The chemical problem on this FCP1 homology domain-containing protein is a mixed surface, built largely from loops, where acidic and basic side chains sit among exposed backbone groups and hydrophobic residues. A minibinder has to accommodate all of them along two helices. Every structure and change in binding below is computed, not measured.

Target sequence: MLILLDIDGVLVPANSWKKPEFMEDGFTAFSPGCVAALNRILLETNASILLTTSHKAIYQVAQWKNLLKTRGINAKKLKRLTTDSLKTTRKDEILQWYNNTRTPNEYFVIIDDDKMLNGLPEYIKSSLVLTSSSVGLTDDLADEAISILQKMHINKHKQF

Starting binder: MTKRQIALLEIAVLGFAAIEKNYEWQLRNAEAAGGTEQGYADAENYHNNYKEAYSHWLIRKLKE

Computed backbone of the complex, before any changes:
């Protein structure tokens, strides 16, 4: 189980009236509510994290693990999405990952606020949890993410 | 420059590039939400506030 995780607009709501607080490591503080929602997904699914954030190249994986831990997130398995091309969109990065890197049959969820992702093919878009940039990840959206990762197959029950 | 100052500069180059990439994304989201003058103004205000706060953090770290 894998979470393709963005940070801006997901863990850090984009509020026009409020300056972000930068911590000693050079990254913003996270909203406590968004952190609690993500931790519930991690607790219930044991999912690994694949960072998709525009900031992913600034820090190495070990630094990202420490950064998340300082903010109350324990990422046991963490990787960064690889970008092979200059100026690729988030949609293109996800398509390239799906086609070239994804482990077949691994359940995944995409948690992001980029509305361009509504243009993903249905076989990827069905795993999309789109946040509101100003609110970020909520308990209701965490419920959707858990459901996607656990795959509720009602049709399988009817077949047995 | 010290080894520490060089490392901070390398982080800052990537950090500002990421901030500008996020602004492009925020403008696209404002357009998708209706392309209102207020929506674009909100995106610009968030971007300027983020960049200002990041610059203050960097200046503080360079003075340490």
């Amino acid at each position: 189980m894998l979470i393709l995780l963005d940070i801006d607009g997901v863990l850090v709501p984009a509020n026009s009236w409020k300056k972000p607080e930068f911590m000693e490591d050079g990254f913003t503080a996270f909203s406590p509510g968004c952190v609690a929602a993500l931790n519930r997904i991690l607790l219930e699914t044991n999912a690994s994290i694949l960072l998709t954030t525009s900031h992913k190249a600034i820090y190495q994986v070990a630094q990202w693990k420490n950064l998340l831990k300082t903010r109350g997130i324990n990422a046991k398995k963490l990787k960064r999405l690889t970008t092979d091309s200059l100026k690729t969109t988030r949609k293109d990065e996800i398509l390239q990952w799906y086609n070239n890197t994804r482990t077949p049959n691994e359940y995944f969820v995409i948690i992001d606020d980029d509305k361009m992702l509504n243009g993903l093919p249905e076989y990827i878009k069905s795993s999309l949890v789109l946040t509101s940039s100003s609110v970020g990840l909520t308990d209701d959206l965490a419920d959707e993410a858990i459901s996607i990762l656990q795959k509720m197959h009602i049709n399988k029950h009817k077949q047995f | 420059m010290t080894k520490r100052q060089i490392a901070l500069l390398e982080i800052a180059v990537l950090g500002f590039a990421a901030i500008e990439k996020n602004y492009e994304w925020q403008l696209r989201n404002a357009e998708a939400a209706g392309g209102t003058e207020q929506g674009y103004a909100d995106a610009e205000n968030y971007h300027n506030n983020y960049k200002e706060a990041y610059s203050h953090w960097l200046i503080r770290k360079l003075k340490e």

Each step is compared with the reference, meaning the best design so far. Mutations carry forward only where I say so.

## Step 1: A18->L

Binder A18, on helix 1, rests against target H55. Should A18->L be adopted, the target is predicted to be held about equally tightly. Leucine keeps that contact and also reaches target I58, but the extra reach brings no evident benefit.

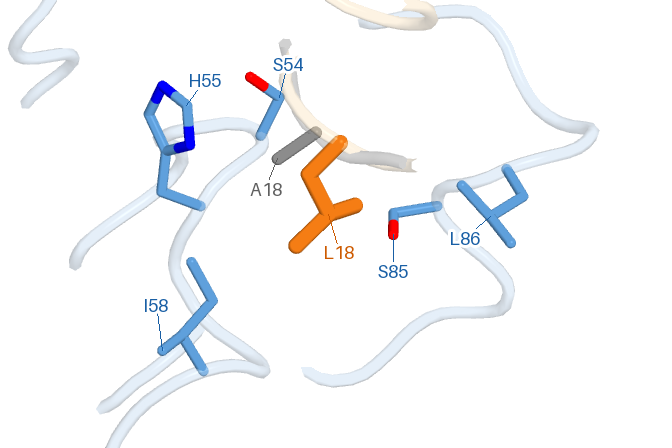
A18->L, with the old side chain in gray, the new one in orange, and target residues including H55 and I58 in blue. Throughout, dashed lines are the polar contacts of just the one model drawn; the description keeps to bonds found in a majority of the models.

## Step 2: K21->Y

Binder K21 hydrogen-bonds to the backbone of target T88. Following K21->Y, the binder is expected to bind about as tightly as the reference. Tyrosine preserves that bond and leans on target S54 and L86, while binder N29 loses its bond to target D113. The gains and loss may cancel.

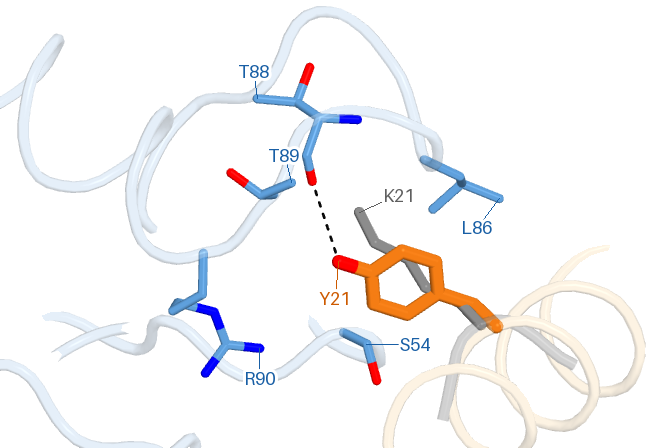
K21->Y beside target S54, L86 and T88.

## Step 3: W25->Y/N29->Y/Y54->A

Binder W25 lies against target D8, D113 and D114, binder N29 bonds to the target backbone at D113 and K115, and binder Y54 touches target F22. The triple variant is predicted to engage the target far less strongly than the reference. It has no reliable docking position, and the damage cannot be assigned to one mutation.

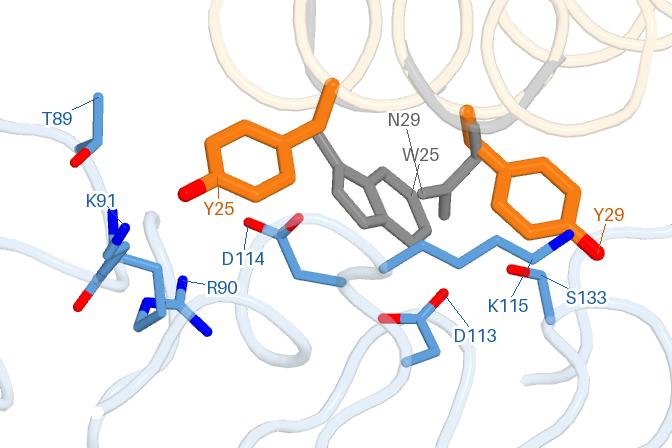
W25->Y/N29->Y overlaid on the reference pose, near target D113, D114 and K115.

## Step 4: N29->W

Here binder N29, with its bonds to the target backbone, changes alone. Carrying N29->W, the design is predicted to be a far weaker binder. Tryptophan touches target K115 but makes neither bond, and binder K21, R28 and A32 lose contacts too. The ring is probably too bulky for this spot.

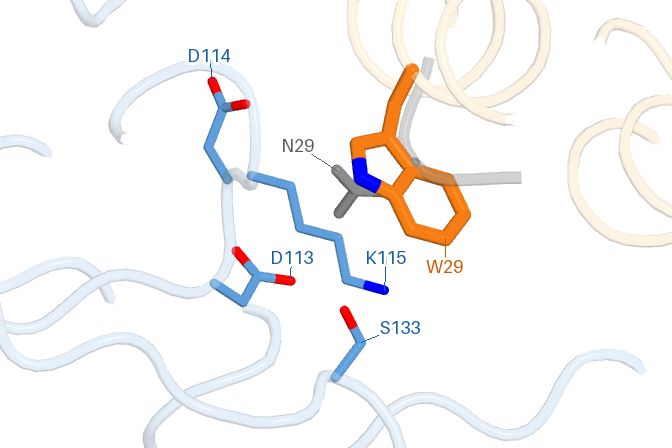
N29->W beside target D113, D114 and K115.

## Step 5: N29->D/E52->D/W57->K

Besides binder N29, this changes E52, which pairs with target K19, and W57, which covers target F22 and G26 and bonds to the target's M23 backbone. In the model, the combination appears to leave the binder far worse at binding. No dependable pose emerges to show which change matters.

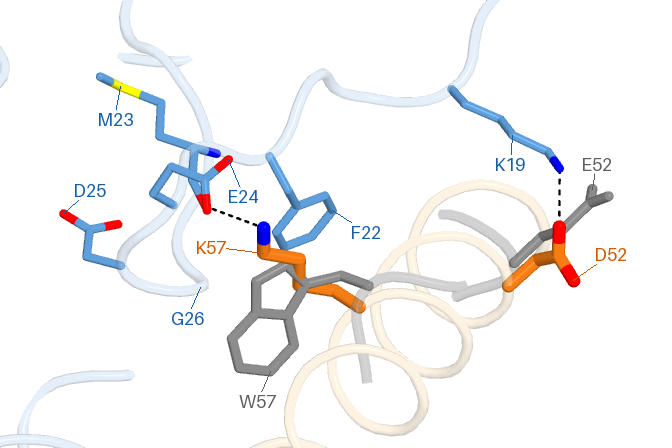
W57->K/E52->D with target K19, F22, M23 and G26.

## Step 6: K21->S/Y50->N/E64->H

Binder K21 bonds to target T88, binder Y50 nestles among target P20, F22, T28 and H55, and the binder's terminal E64 sits near the like-charged target E24. Should all three mutations be adopted, the predicted hold is far weaker. The binder's placement becomes uncertain. Losing the Y50 ring is a plausible cause, though it is not tested alone.

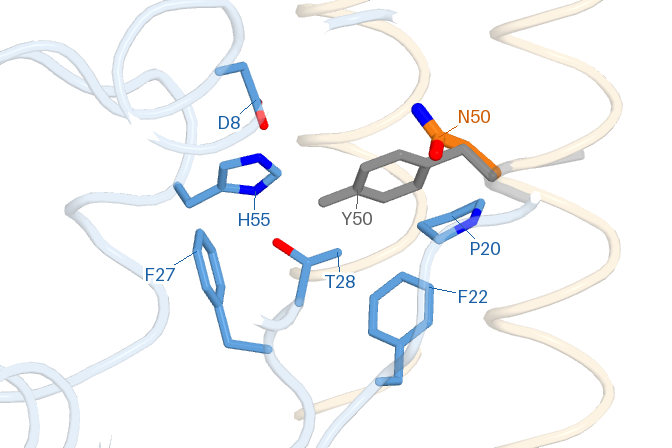
Y50->N with target P20, F22, T28 and H55.

## Step 7: E52->D

Binder E52, on helix 2, lies along target K19 and forms a salt bridge with it. Following E52->D, predicted binding stays about level with the reference. The shorter aspartate gives up the packing but retains the bridge, suggesting that the extra length is dispensable.

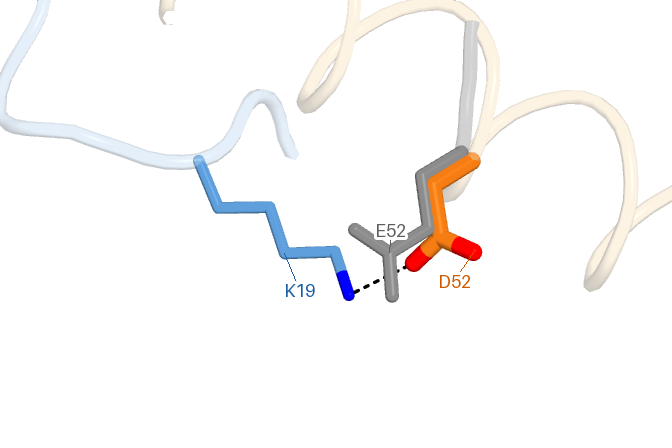
E52->D beside target K19.

## Step 8: N49->L

Binder N49, on helix 2, bonds to the backbone of target S16 and touches target K19. The N49->L variant is predicted to engage the target more strongly, and it becomes the reference.

Leucine lies across target W17, K18 and K19, while binder N45 takes over the bond to target S16. Lysines have long hydrocarbon stems, so this charged loop can still suit a nonpolar partner. The likely gain is more buried surface with the backbone bond still satisfied.

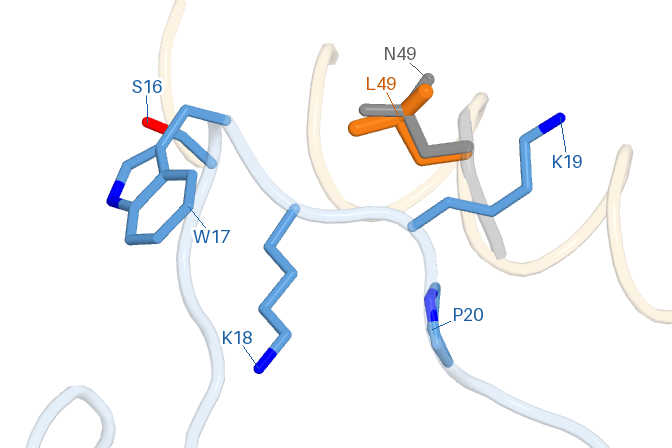
N49->L along the target loop from S16 to P20.

## Step 9: N22->V

In the new reference, binder N22 sits against target D8. Carrying N22->V, the design is probably no different in computed affinity. Valine keeps that contact, and binder Y50 gains a hydrogen bond to the same aspartate, which may make up for removing a polar neighbor.

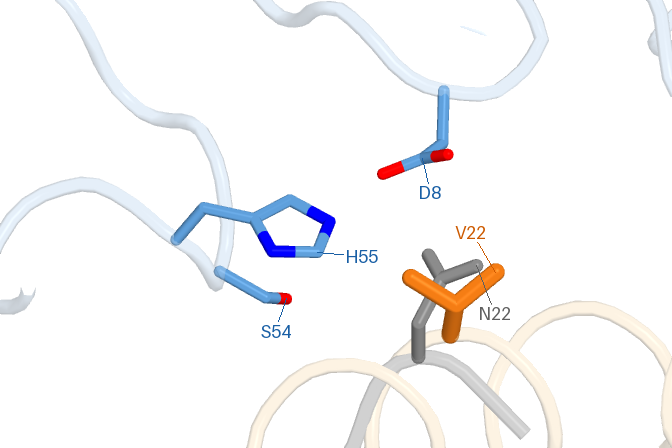
N22->V near target D8, S54 and H55.

## Step 10: R28->L

Binder R28, on helix 1, leans on target M116. In the model, R28->L appears to leave binding no better or worse. Leucine meets the same methionine, so nonpolar contact seems to be enough here, without the charge.

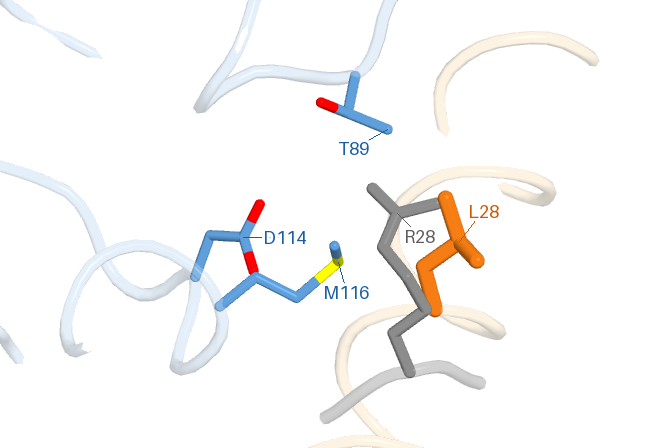
R28->L near target T89, D114 and M116.

## Step 11: R60->P

Binder R60, late in helix 2, forms a salt bridge with target E24. Should R60->P be adopted, the target is expected to be held more weakly. Proline makes no lasting contact, and the binder shifts, its L14 and A18 leaving target I58 and H55. Both the lost charge and proline's tendency to break helices could contribute.

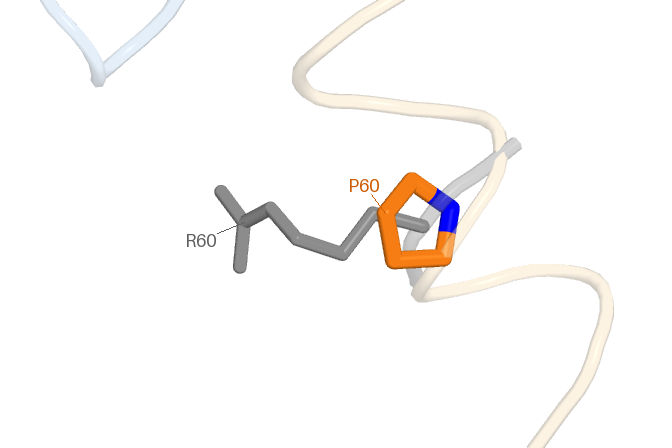
R60->P, with the reference binder overlaid on the variant's pose.

## Step 12: A53->I

Binder A53, on helix 2, is tucked against target K19 and F22. Following A53->I, the binder is predicted to bind far less tightly. Isoleucine touches target F22 and G26, but the binder moves, and helix 1 trades away several existing contacts. A branched side chain probably cannot fit where the helix approaches so closely.

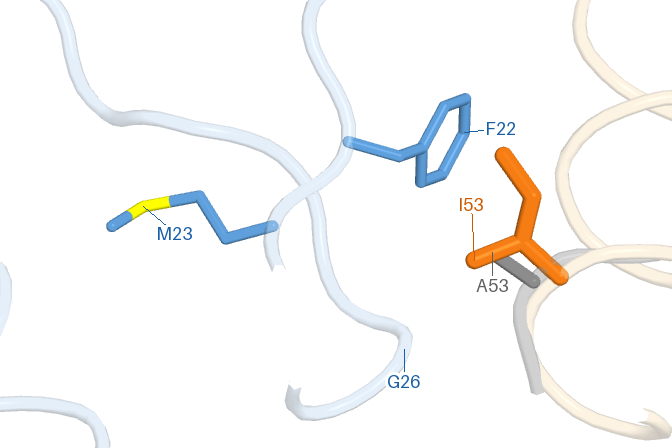
A53->I near target F22, M23 and G26, with the reference binder overlaid on the variant's pose.

## Step 13: G15->F

Binder G15, on helix 1, only grazes target I58. The G15->F variant engages the target more strongly in the prediction, so F15 joins L49 in the reference.

The ring settles among target F22, F27, H55 and I58, apparently filling a largely hydrophobic space that glycine leaves empty. Replacing glycine may also steady the helix. Hydrogen bonds appear from binder N22 to target S54 and from binder Y50 to target D8.

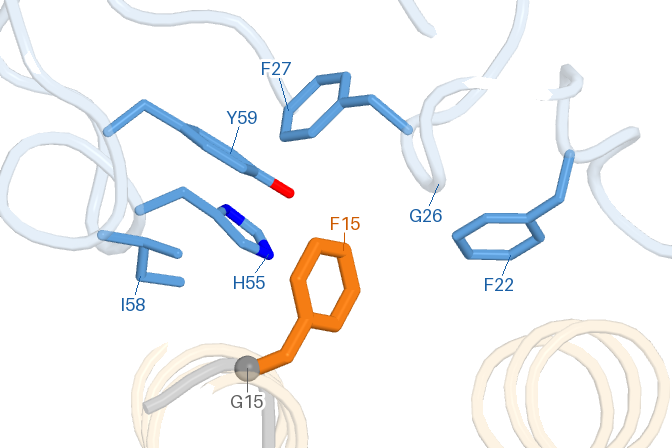
G15->F among target F22, F27, H55 and I58.

## Step 14: N29->D

Binder N29 still bonds to the target backbone at D113 and K115. Carrying N29->D, the binder is expected to match the reference. Aspartate stays against target K115, but loses both bonds and sits near the acidic target D113 and D114. The contacts do not explain this tolerance, although comparison with tryptophan suggests that size matters most.

Together with step 7, this casts suspicion on W57->K in step 5, though the background differs and that mutation is never isolated.

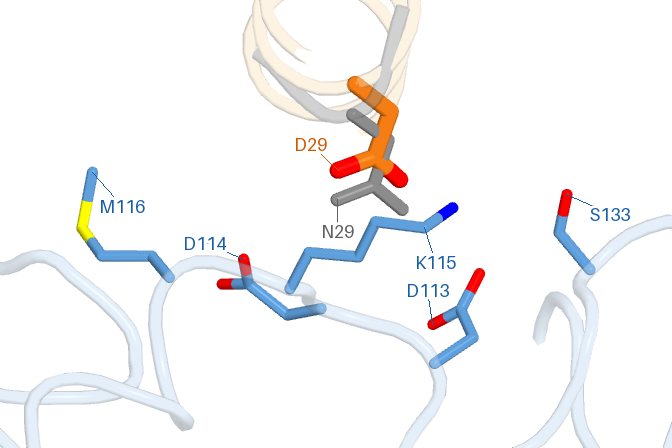
N29->D beside target D113, D114 and K115.

## Step 15: A33->D/N45->Q/H56->E

Binder A33 and H56 only brush target K115 and K19, respectively, while binder N45 bonds to the backbone of target S16. In the model, this combination appears to improve binding, and all three mutations enter the reference.

Binder D33 and E56 now form salt bridges with those lysines. Binder Q45 keeps the backbone bond and adds packing against target S16. Charge pairing is a reasonable explanation, but the credit belongs to the set.

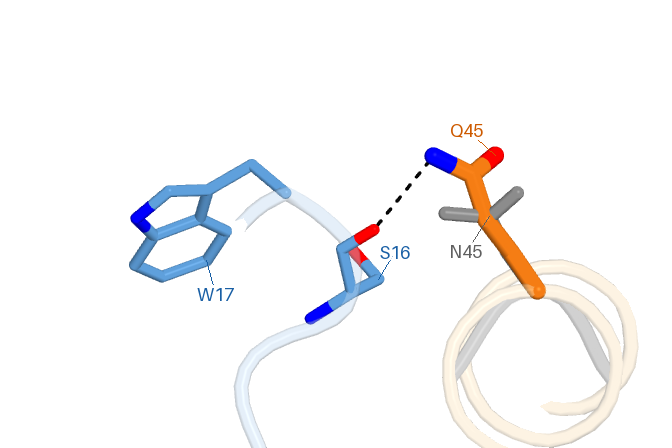
N45->Q beside target S16 and W17.

## Step 16: A32->D/D33->Q/W57->Q

Binder A32 and D33 both touch target K115, the aspartate through a salt bridge, and binder W57 covers target F22 and G26. Should these mutations be adopted, the modelled hold is far weaker.

Binder D32 takes over the bridge, Q33 makes only glancing contacts, and Q57 bonds to target G26 and Y59. The pose changes, separating binder F15 from target F22 and F27. Losing tryptophan may unsettle this aromatic cluster, but the other mutations could also be responsible.

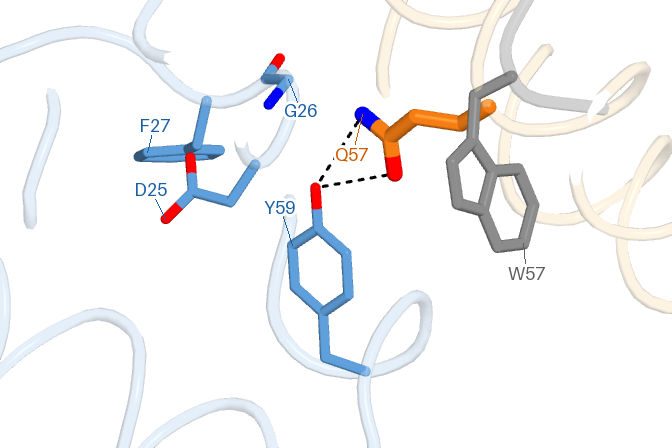
W57->Q near target G26, F27 and Y59, with the reference binder overlaid on the variant's pose.

## Step 17: F15->M

Binder F15 contacts target F22, F27, H55 and I58. Following F15->M, the binder is predicted to bind about as tightly as the reference. Methionine retains target F27 and I58, and binder Y50 gains a bond to target H55. A sizable hydrophobic side chain seems sufficient, even without a ring.

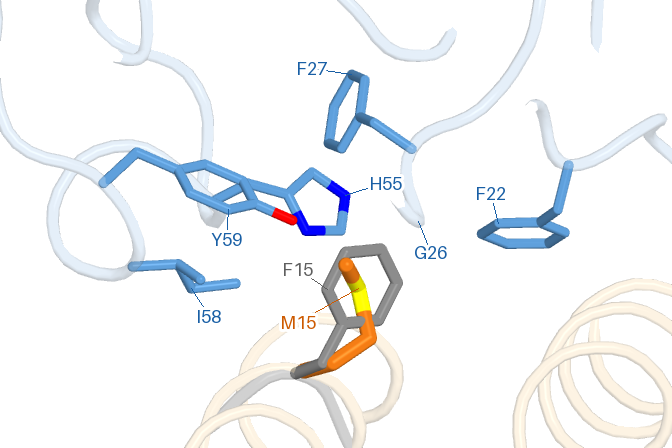
F15->M among target F22, F27, H55 and I58.

## Step 18: Y40->F

Binder Y40, on helix 2, has no consistent contact with the target. The Y40->F variant is computed to engage the target about as strongly as the reference. Phenylalanine likewise finds no partner, which probably explains the result, although binder D42 loses its bond to target S16.

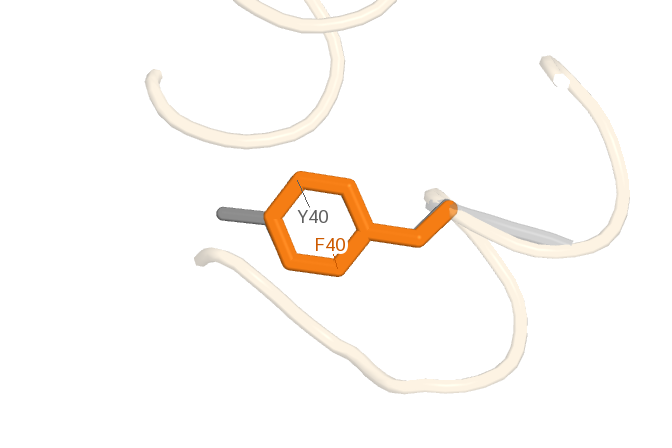
Y40->F on the binder.

## What the target wants

The best design overall comes from step 15. It carries G15->F/A33->D/N45->Q/N49->L/H56->E and is predicted to bind far better than the start, with a confidently modelled interface.

Final binder: MTKRQIALLEIAVLFFAAIEKNYEWQLRNAEADGGTEQGYADAEQYHNLYKEAYSEWLIRKLKE

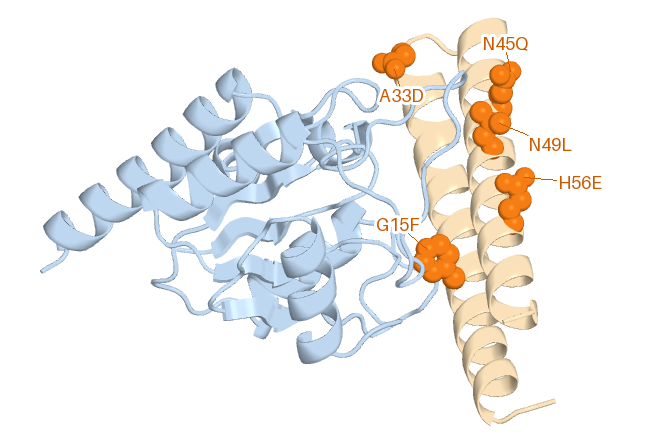
The final complex, with the target in pale blue, the binder in pale orange and side chains that differ from the start as orange spheres.

The predictions favor a hydrophobic center around target F22, supplied by binder F15, Y50, A53, Y54 and W57. Position 15 does well with phenylalanine or methionine, and leucine at 49 suits the target loop around K19. The binder's aromatics at 25, 50, 54 and 57 look worth keeping, although that evidence comes only from combined mutations.

Around this center, the models favor complementary charges: binder D33 facing target K115, acids at binder 52 and 56 facing target K19, and binder R60 and K61 facing target E24. Binder D42 and Q45 supply hydrogen bonds to target S16. Binder positions 18, 21, 22, 28 and 40 tolerate the single substitutions tried.

Finally, the predictions favor keeping binder position 53 as small as alanine and position 29 about the size of asparagine or aspartate. They argue against added bulk at either site, and against proline at position 60.